Researcher: What surface does this nanobody cover on its target, a Bacillota exonuclease of the DNA polymerase III epsilon subunit family?

Target: MREYVAFDLETTGLSVEEDQVIEIGAVKVKNGKIAGKYNCIIYPEREVSDFIIRLTGITRKMLDGGIPMREGVEGFLAFSEGYPVLGHNLMFDYRFMKTAAKRFRYAFEKEGVDTLRAARLLLRGLESKKLSSLCEHYHYVNQAAHRAYDDALATAVVFESMKREFGEDQKVFVPEPLQYRPKKLQMITAKQKRYLNELRKYHKIEDNDSIDGLTMSEASRTIDEIISKYGVMR

Starting binder: QVQLVESGGGLVQPRGSLRLSCAASGFTFSDYFMSWYRQAPGKEREMVSTISDDSDYTNYSDSVKGRFTISRDNAKNTVYLHMNSLKPEDTAVYYCNALLDPDIPWGQGTQVTVSS

Modelled complex:
Amino acid sequence: MREYVAFDLETTGLSVEEDQVIEIGAVKVKNGKIAGKYNCIIYPEREVSDFIIRLTGITRKMLDGGIPMREGVEGFLAFSEGYPVLGHNLMFDYRFMKTAAKRFRYAFEKEGVDTLRAARLLLRGLESKKLSSLCEHYHYVNQAAHRAYDDALATAVVFESMKREFGEDQKVFVPEPLQYRPKKLQMITAKQKRYLNELRKYHKIEDNDSIDGLTMSEASRTIDEIISKYGVMR
Amino acid sequence: QVQLVESGGGLVQPRGSLRLSCAASGFTFSDYFMSWYRQAPGKEREMVSTISDDSDYTNYSDSVKGRFTISRDNAKNTVYLHMNSLKPEDTAVYYCNALLDPDIPWGQGTQVTVSS
Repeated sequence: MREYVAFDLETTGLSVEEDQVIEIGAVKVKNGKIAGKYNCIIYPEREVSDFIIRLTGITRKMLDGGIPMREGVEGFLAFSEGYPVLGHNLMFDYRFMKTAAKRFRYAFEKEGVDTLRAARLLLRGLESKKLSSLCEHYHYVNQAAHRAYDDALATAVVFESMKREFGEDQKVFVPEPLQYRPKKLQMITAKQKRYLNELRKYHKIEDNDSIDGLTMSEASRTIDEIISKYGVMR
Repeated sequence: QVQLVESGGGLVQPRGSLRLSCAASGFTFSDYFMSWYRQAPGKEREMVSTISDDSDYTNYSDSVKGRFTISRDNAKNTVYLHMNSLKPEDTAVYYCNALLDPDIPWGQGTQVTVSS
């Protein structure tokens, strides 16, 4: 595989059902050349924990300036169109992206290569197969670990290093179809939408972004958060 | 013919400065991320710094951060390494190469020697 999109996601947690993407980073590689770069911060629908802020280095100021999730997802789907994907622990990022795409009624069907799987097969003597350990093994400095663009680039470097060391003929370097079926999501109901809009008007909340993309669970939690912060309507 | 030619090394006193150059030919230089590497006697080649194709991203190893600056001039097909506050530990042969293309052959490198 010599043409691919290496990508990495930063998320608010590990659950595709409870957490969201907050950063997308990708690099498009074509026979060793950089054919494109994609990076965005996504505005969080919920407050992001201090743990995630410290882990990723994505500040609250950066998150406040983020773009809507729909825009970030659409941009990435267009950027990656026609290319296999590359990632470290790829199924994690694929599940999050495919789930996010389905929320907005987009398909995300890809073939890919997983550098974690490749490392487990080819680097059996290495104690850790974390991206940071592979970077150290190949003497690559990833200055901003846990930032999506920096990790996507590091993943590409590690992949190219493994191909150089073990030859391009490895079966694990051949893109394979990624398979994941997102759970059937129940979308925000008409009743929830009406109530949430009424709550926002009553409490003079100026965030009038569309709520049509929320699931039932997300809408319920949003309603509870407004009530907890501002109180019930009289 | 694909070629990388490093130059600008030499003997320098501690706290001194040097500017390394790497001239590229035989490929479309502006399409590539470029890196500087160094190899001290008895050690493996290690990355020092990386620069993106359009210079909007740079990366430095901890040992050189704040002292070294990578830059490029795509019109001249050249990548540079400005080295300030040099230490004896910086003594090595310095090489450039493309970050993501294993087929680009290494140059001969340029020797940097920092006297003690």

Modeller: It covers a helix face carrying Leu153, Ala156 and Val157, a neighbouring strand with Lys33 and Ile34, and a loop from His139 to Gln143. Every structure and binding outcome here is predicted, and none is measured. Numbering is sequential along each chain, with no antibody scheme.

Researcher: Each trial builds on the best design so far, the parent. Would aspartate 53 to serine, in CDR2, make binding weaker or stronger?

Modeller: Much weaker, by prediction. Asp53 forms a salt bridge with the target's Lys37. Neutral serine cannot keep it, and the variant has no reliable pose. That charge pair may help hold this particular parent in place.

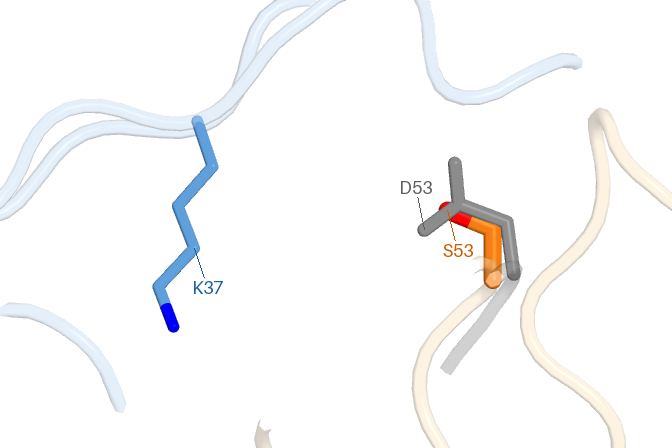
Aspartate 53 to serine beside Lys37, with the old side chain gray, the new one orange and target residues blue. Here and below, any dashes link polar atoms that lie close in one sampled model; the discussion ignores those that don't recur across predictions.

Researcher: What is the impact of leucine 100 to lysine with aspartate 101 to leucine, in CDR3?

Modeller: Predicted binding falls sharply. Leu100 lies against the target's Gly32, Ala156, Val157 and Glu160, and Asp101 against Gly32. The variant's placement is uncertain. Putting a charge into a largely nonpolar patch could be costly, but neither replacement is tested alone.

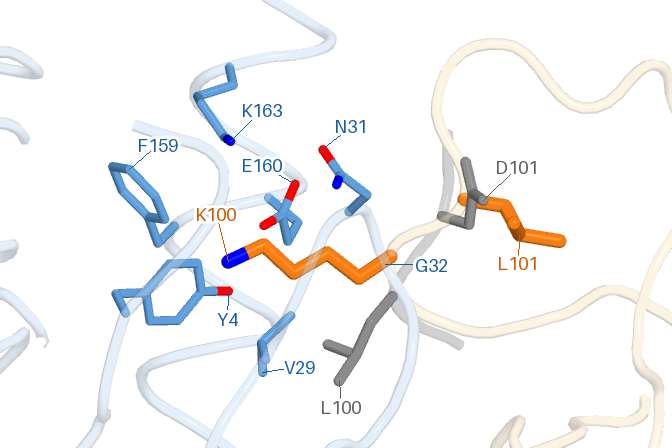
Leucine 100 to lysine and aspartate 101 to leucine, laid onto the parent's pose near target Val29, Gly32 and Glu160.

Researcher: Consider aspartate 101 to asparagine alone. Does it raise, lower or preserve binding?

Modeller: It raises predicted binding, and becomes the parent. Where aspartate rests on the target's Gly32, asparagine only grazes Asn31 and Gly32. The contacts hardly explain the gain, so shedding the negative charge while keeping a similar shape may be what helps.

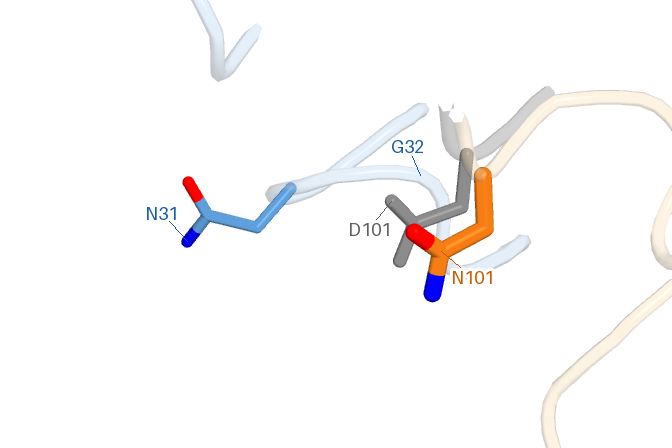
Aspartate 101 to asparagine beside target Asn31 and Gly32.

Researcher: Does affinity improve with threonine 58 to lysine in CDR2, plus leucine 100 to phenylalanine?

Modeller: No, predicted affinity drops steeply. In the parent, Thr58 hydrogen-bonds through its backbone to the target's Gln143, while Leu100 touches Val29, Gly32, Ala156 and Val157. Both new side chains are larger, but without a dependable pose the loss cannot be traced to either.

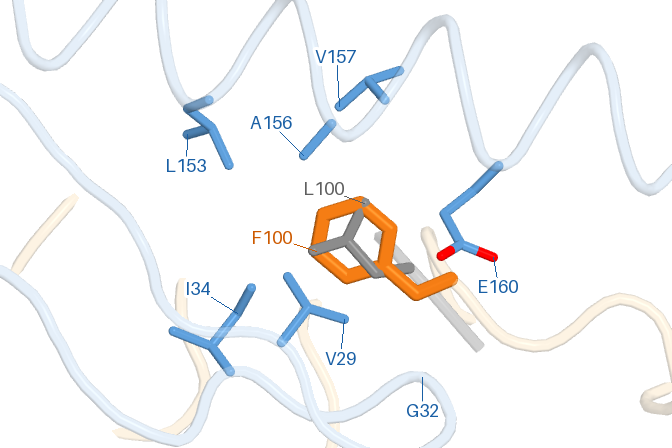
Leucine 100 to phenylalanine among target Val29, Ile34, Ala156 and Val157.

Researcher: Is phenylalanine 33 to leucine in CDR1, with leucine 100 to histidine, an improvement or a regression?

Modeller: A large predicted regression. Phe33 sits against the target's Ile34, Lys37 and Leu153. Leucine offers less surface there, and histidine brings polarity to the patch around Ala156. Either might explain why the variant finds no convincing placement.

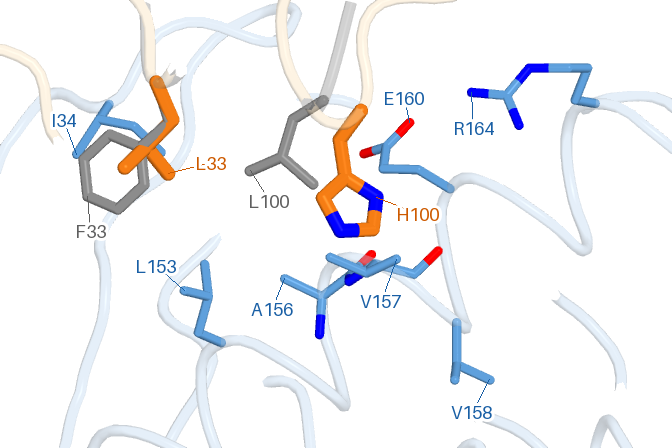
Phenylalanine 33 to leucine and leucine 100 to histidine, laid onto the parent's pose near target Ile34, Leu153 and Val157.

Researcher: Does aspartate 53 to alanine with threonine 58 to lysine improve binding?

Modeller: No, modelled binding is far worse, with no trustworthy pose. Alanine gives up the salt bridge to the target's Lys37, as serine does, and lysine adds positive charge to the same binder loop. Their separate effects are unknown.

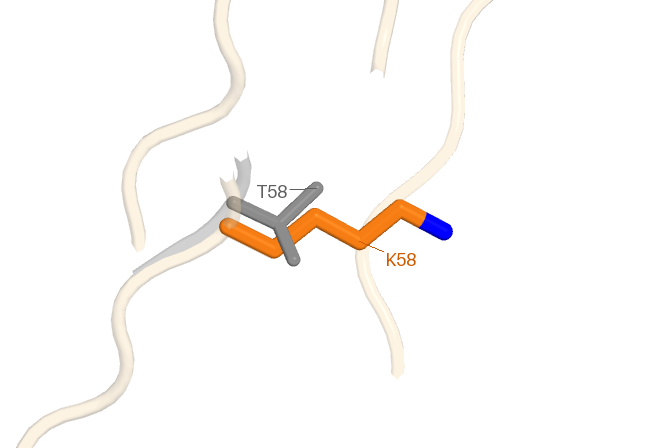
Threonine 58 to lysine, with no target residue close enough to be drawn.

Researcher: Would aspartate 56 to serine with threonine 58 to lysine bind more weakly or more strongly?

Modeller: Much more weakly, most likely. Asp56 also pairs with the target's Lys37, whereas Ser56 makes no lasting contact. Lys58 only brushes Gln143, without the backbone hydrogen bond. Leu100 gains contact with the target's Ile34, apparently too little to offset a loosened CDR2.

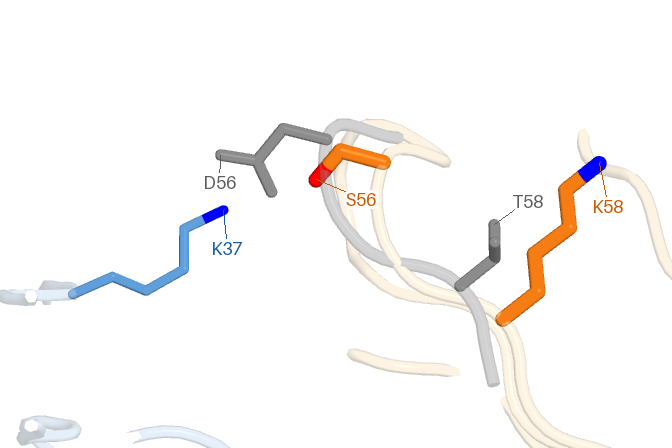
Aspartate 56 to serine and threonine 58 to lysine, with target Lys37.

Researcher: What happens with aspartate 53 to alanine, aspartate 56 to serine, tyrosine 57 to leucine and leucine 100 to phenylalanine together?

Modeller: Predicted binding increases, and all four enter the parent. Ala53 and Ser56 lose their salt bridges to Lys37. Tyr57 lies against the target's Tyr149, Asp150 and Leu153 and hydrogen-bonds to Asp150, while Leu57 merely skims Leu153. Phe100 keeps leucine's contacts and adds Ile34 and Glu160.

Elsewhere, the binder's Glu46 gains contact with His139, and Asn59 with Tyr140 and Val141. Its Asp31 and Glu44 lose hydrogen bonds to Ile34 and His139, and Phe33 leaves Lys37. The binder seems to settle differently, relying more on CDR3 packing and less on CDR2 charges, though no single replacement can take the credit.

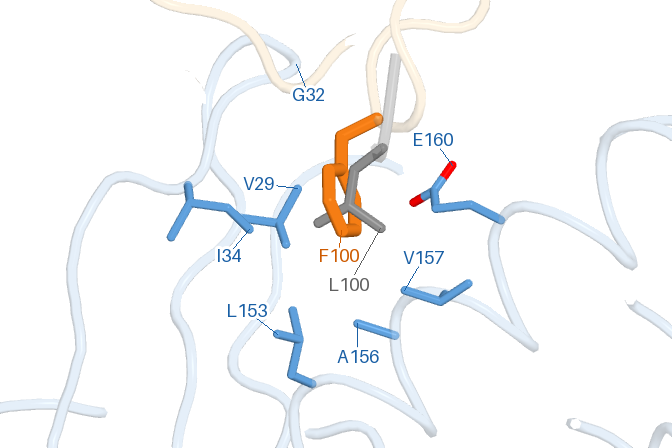
Leucine 100 to phenylalanine among target Val29, Ile34, Ala156, Val157 and Glu160.

Researcher: Consider aspartate 31 to glutamate in CDR1, with asparagine 101 to glycine. Do they raise, lower or preserve binding?

Modeller: They lower it greatly in the prediction, leaving the pose unresolved. Asp31 forms a salt bridge with the target's Lys33, and Asn101 rests on Gly32. Glutamate keeps the charge but reaches farther, while glycine removes a side chain and may loosen CDR3. Either could disturb the fit.

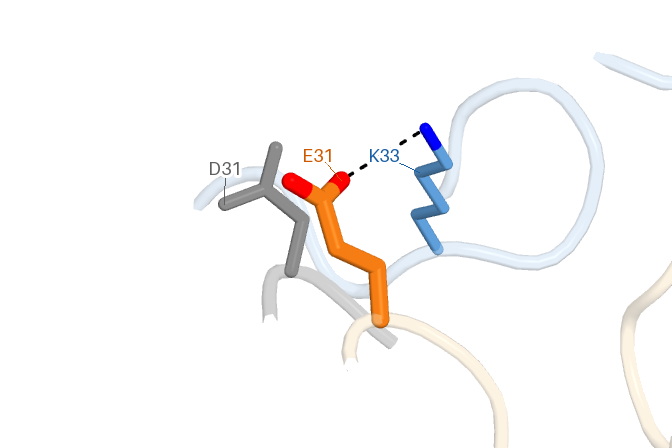
Aspartate 31 to glutamate beside target Lys33.

Researcher: Does affinity improve with threonine 58 to lysine plus isoleucine 104 to leucine, in CDR3?

Modeller: Yes, predicted affinity improves, and both carry forward. Lys58 keeps the backbone hydrogen bond to the target's Gln143, and neither residue at 104 touches the target consistently. The contacts do not explain the gain. Lys58 also appears in the earlier losing pairs, so its effect may depend on the surrounding sequence.

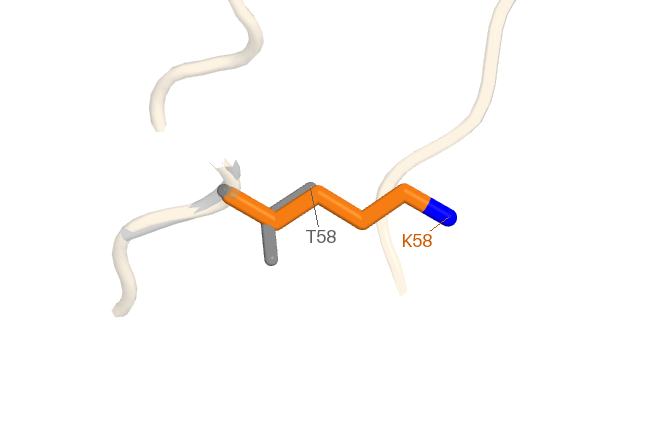
Threonine 58 to lysine, with no target residue near enough to show.

Researcher: Is leucine 99 to isoleucine with phenylalanine 100 to serine an improvement or a regression?

Modeller: A severe predicted regression, with no credible pose. Leu99 lies on the target's Val157, and Phe100 spans Val29, Ile34, Ala156 and Glu160. Small, polar serine would probably leave that patch unfilled, although isoleucine's branching near the backbone could also interfere.

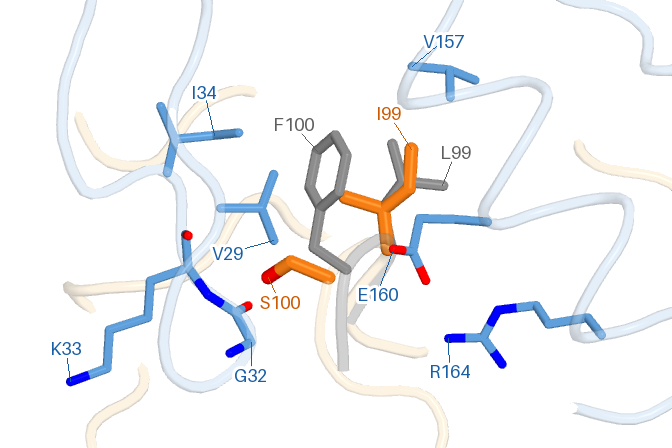
Leucine 99 to isoleucine and phenylalanine 100 to serine, laid onto the parent's pose near target Val29, Ile34 and Val157.

Researcher: Does leucine 57 to alanine with lysine 58 to arginine improve binding?

Modeller: No, computed binding is much worse. Leu57 lightly touches the target's Tyr140 and Leu153, and alanine loses that contact. Arg58 retains the backbone bond to Gln143. Light nonpolar contact may matter here, but it explains so large a drop poorly.

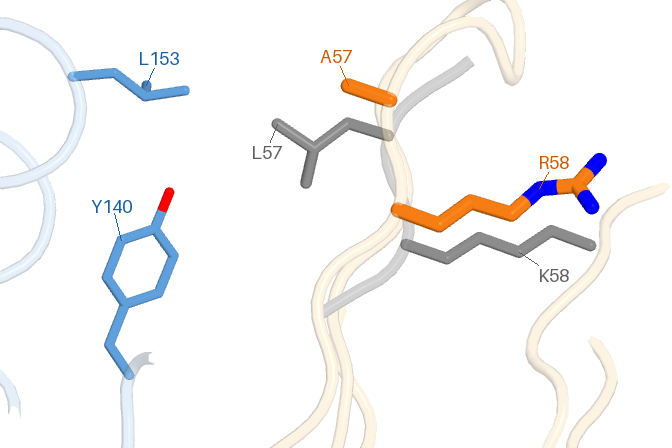
Leucine 57 to alanine and lysine 58 to arginine, with target Tyr140 and Leu153.

Researcher: Would asparagine 97 to threonine, at the base of CDR3, bind more weakly or more strongly?

Modeller: Far more weakly, by prediction. Both residues just graze the target's Arg164, and the binder's Leu99 even gains a backbone hydrogen bond to it. The contacts leave the loss unexplained. Perhaps Asn97 supports the loop's shape.

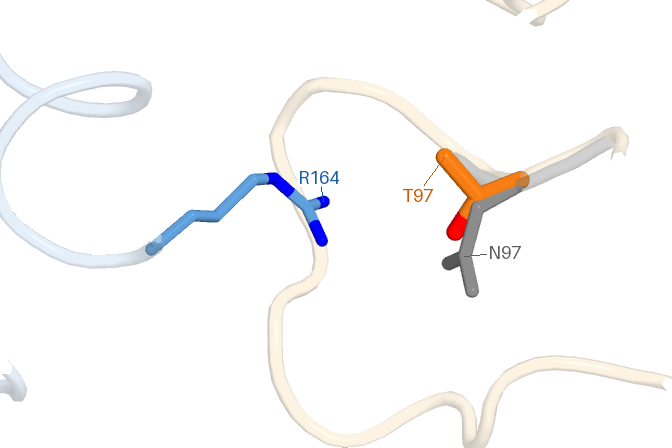
Asparagine 97 to threonine beside target Arg164.

Researcher: What is the impact of aspartate 31 to tyrosine with leucine 57 to tyrosine?

Modeller: Predicted binding decreases heavily, and the pose becomes uncertain. Tyr31 cannot keep the salt bridge to the target's Lys33. Tyr57 restores the starting residue, but may no longer fit where leucine skims Tyr140 and Leu153. The pair does not separate those explanations.

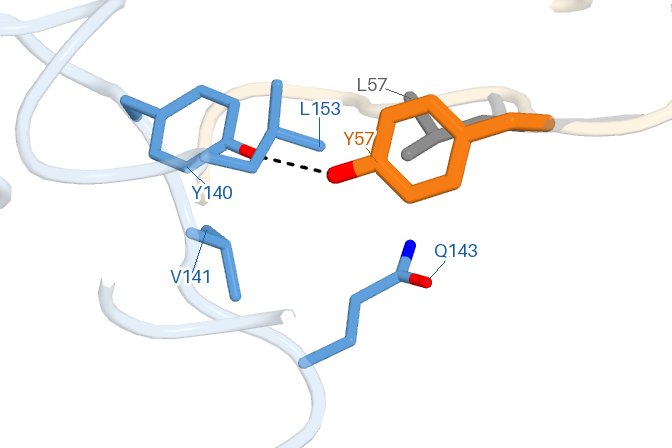
Leucine 57 to tyrosine near target Tyr140, Val141, Gln143 and Leu153.

Researcher: Which design is best overall?

Modeller: The one carrying Ala53, Ser56, Leu57, Lys58, Phe100, Asn101 and Leu104. It is predicted to bind far better than the start, with a confidently modelled interface.

Final binder: QVQLVESGGGLVQPRGSLRLSCAASGFTFSDYFMSWYRQAPGKEREMVSTISADSSLKNYSDSVKGRFTISRDNAKNTVYLHMNSLKPEDTAVYYCNALFNPDLPWGQGTQVTVSS

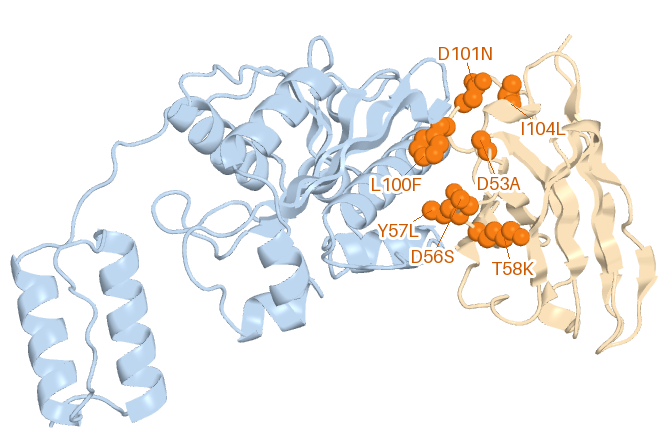
The whole final complex, with the target pale blue, the binder pale orange and side chains that differ from the start as orange spheres.

Researcher: What does this target want from a binder?

Modeller: The predictions favor large nonpolar side chains in CDR3, with Leu99 on the target's Val157 and Phe100 across Val29, Ile34, Ala156 and Glu160. They prefer neutral asparagine to aspartate at 101, and asparagine to threonine at 97.

In CDR1, the favored design keeps Phe33 on the target's Ile34 and Asp31 paired with Lys33. CDR2 holds the target's loop through the Lys58 backbone at Gln143 and through Asn59 at Tyr140 and Val141. The binder's Asp103 adds a salt bridge to Arg2.

The predictions argue against polar or charged residues at 100, replacing Asp31 and shrinking Leu57, though all that evidence comes from paired replacements. They also discourage removing the Lys37 salt bridges piecemeal: Asp53 and Asp56 are given up with a predicted gain only together, alongside Leu57 and Phe100.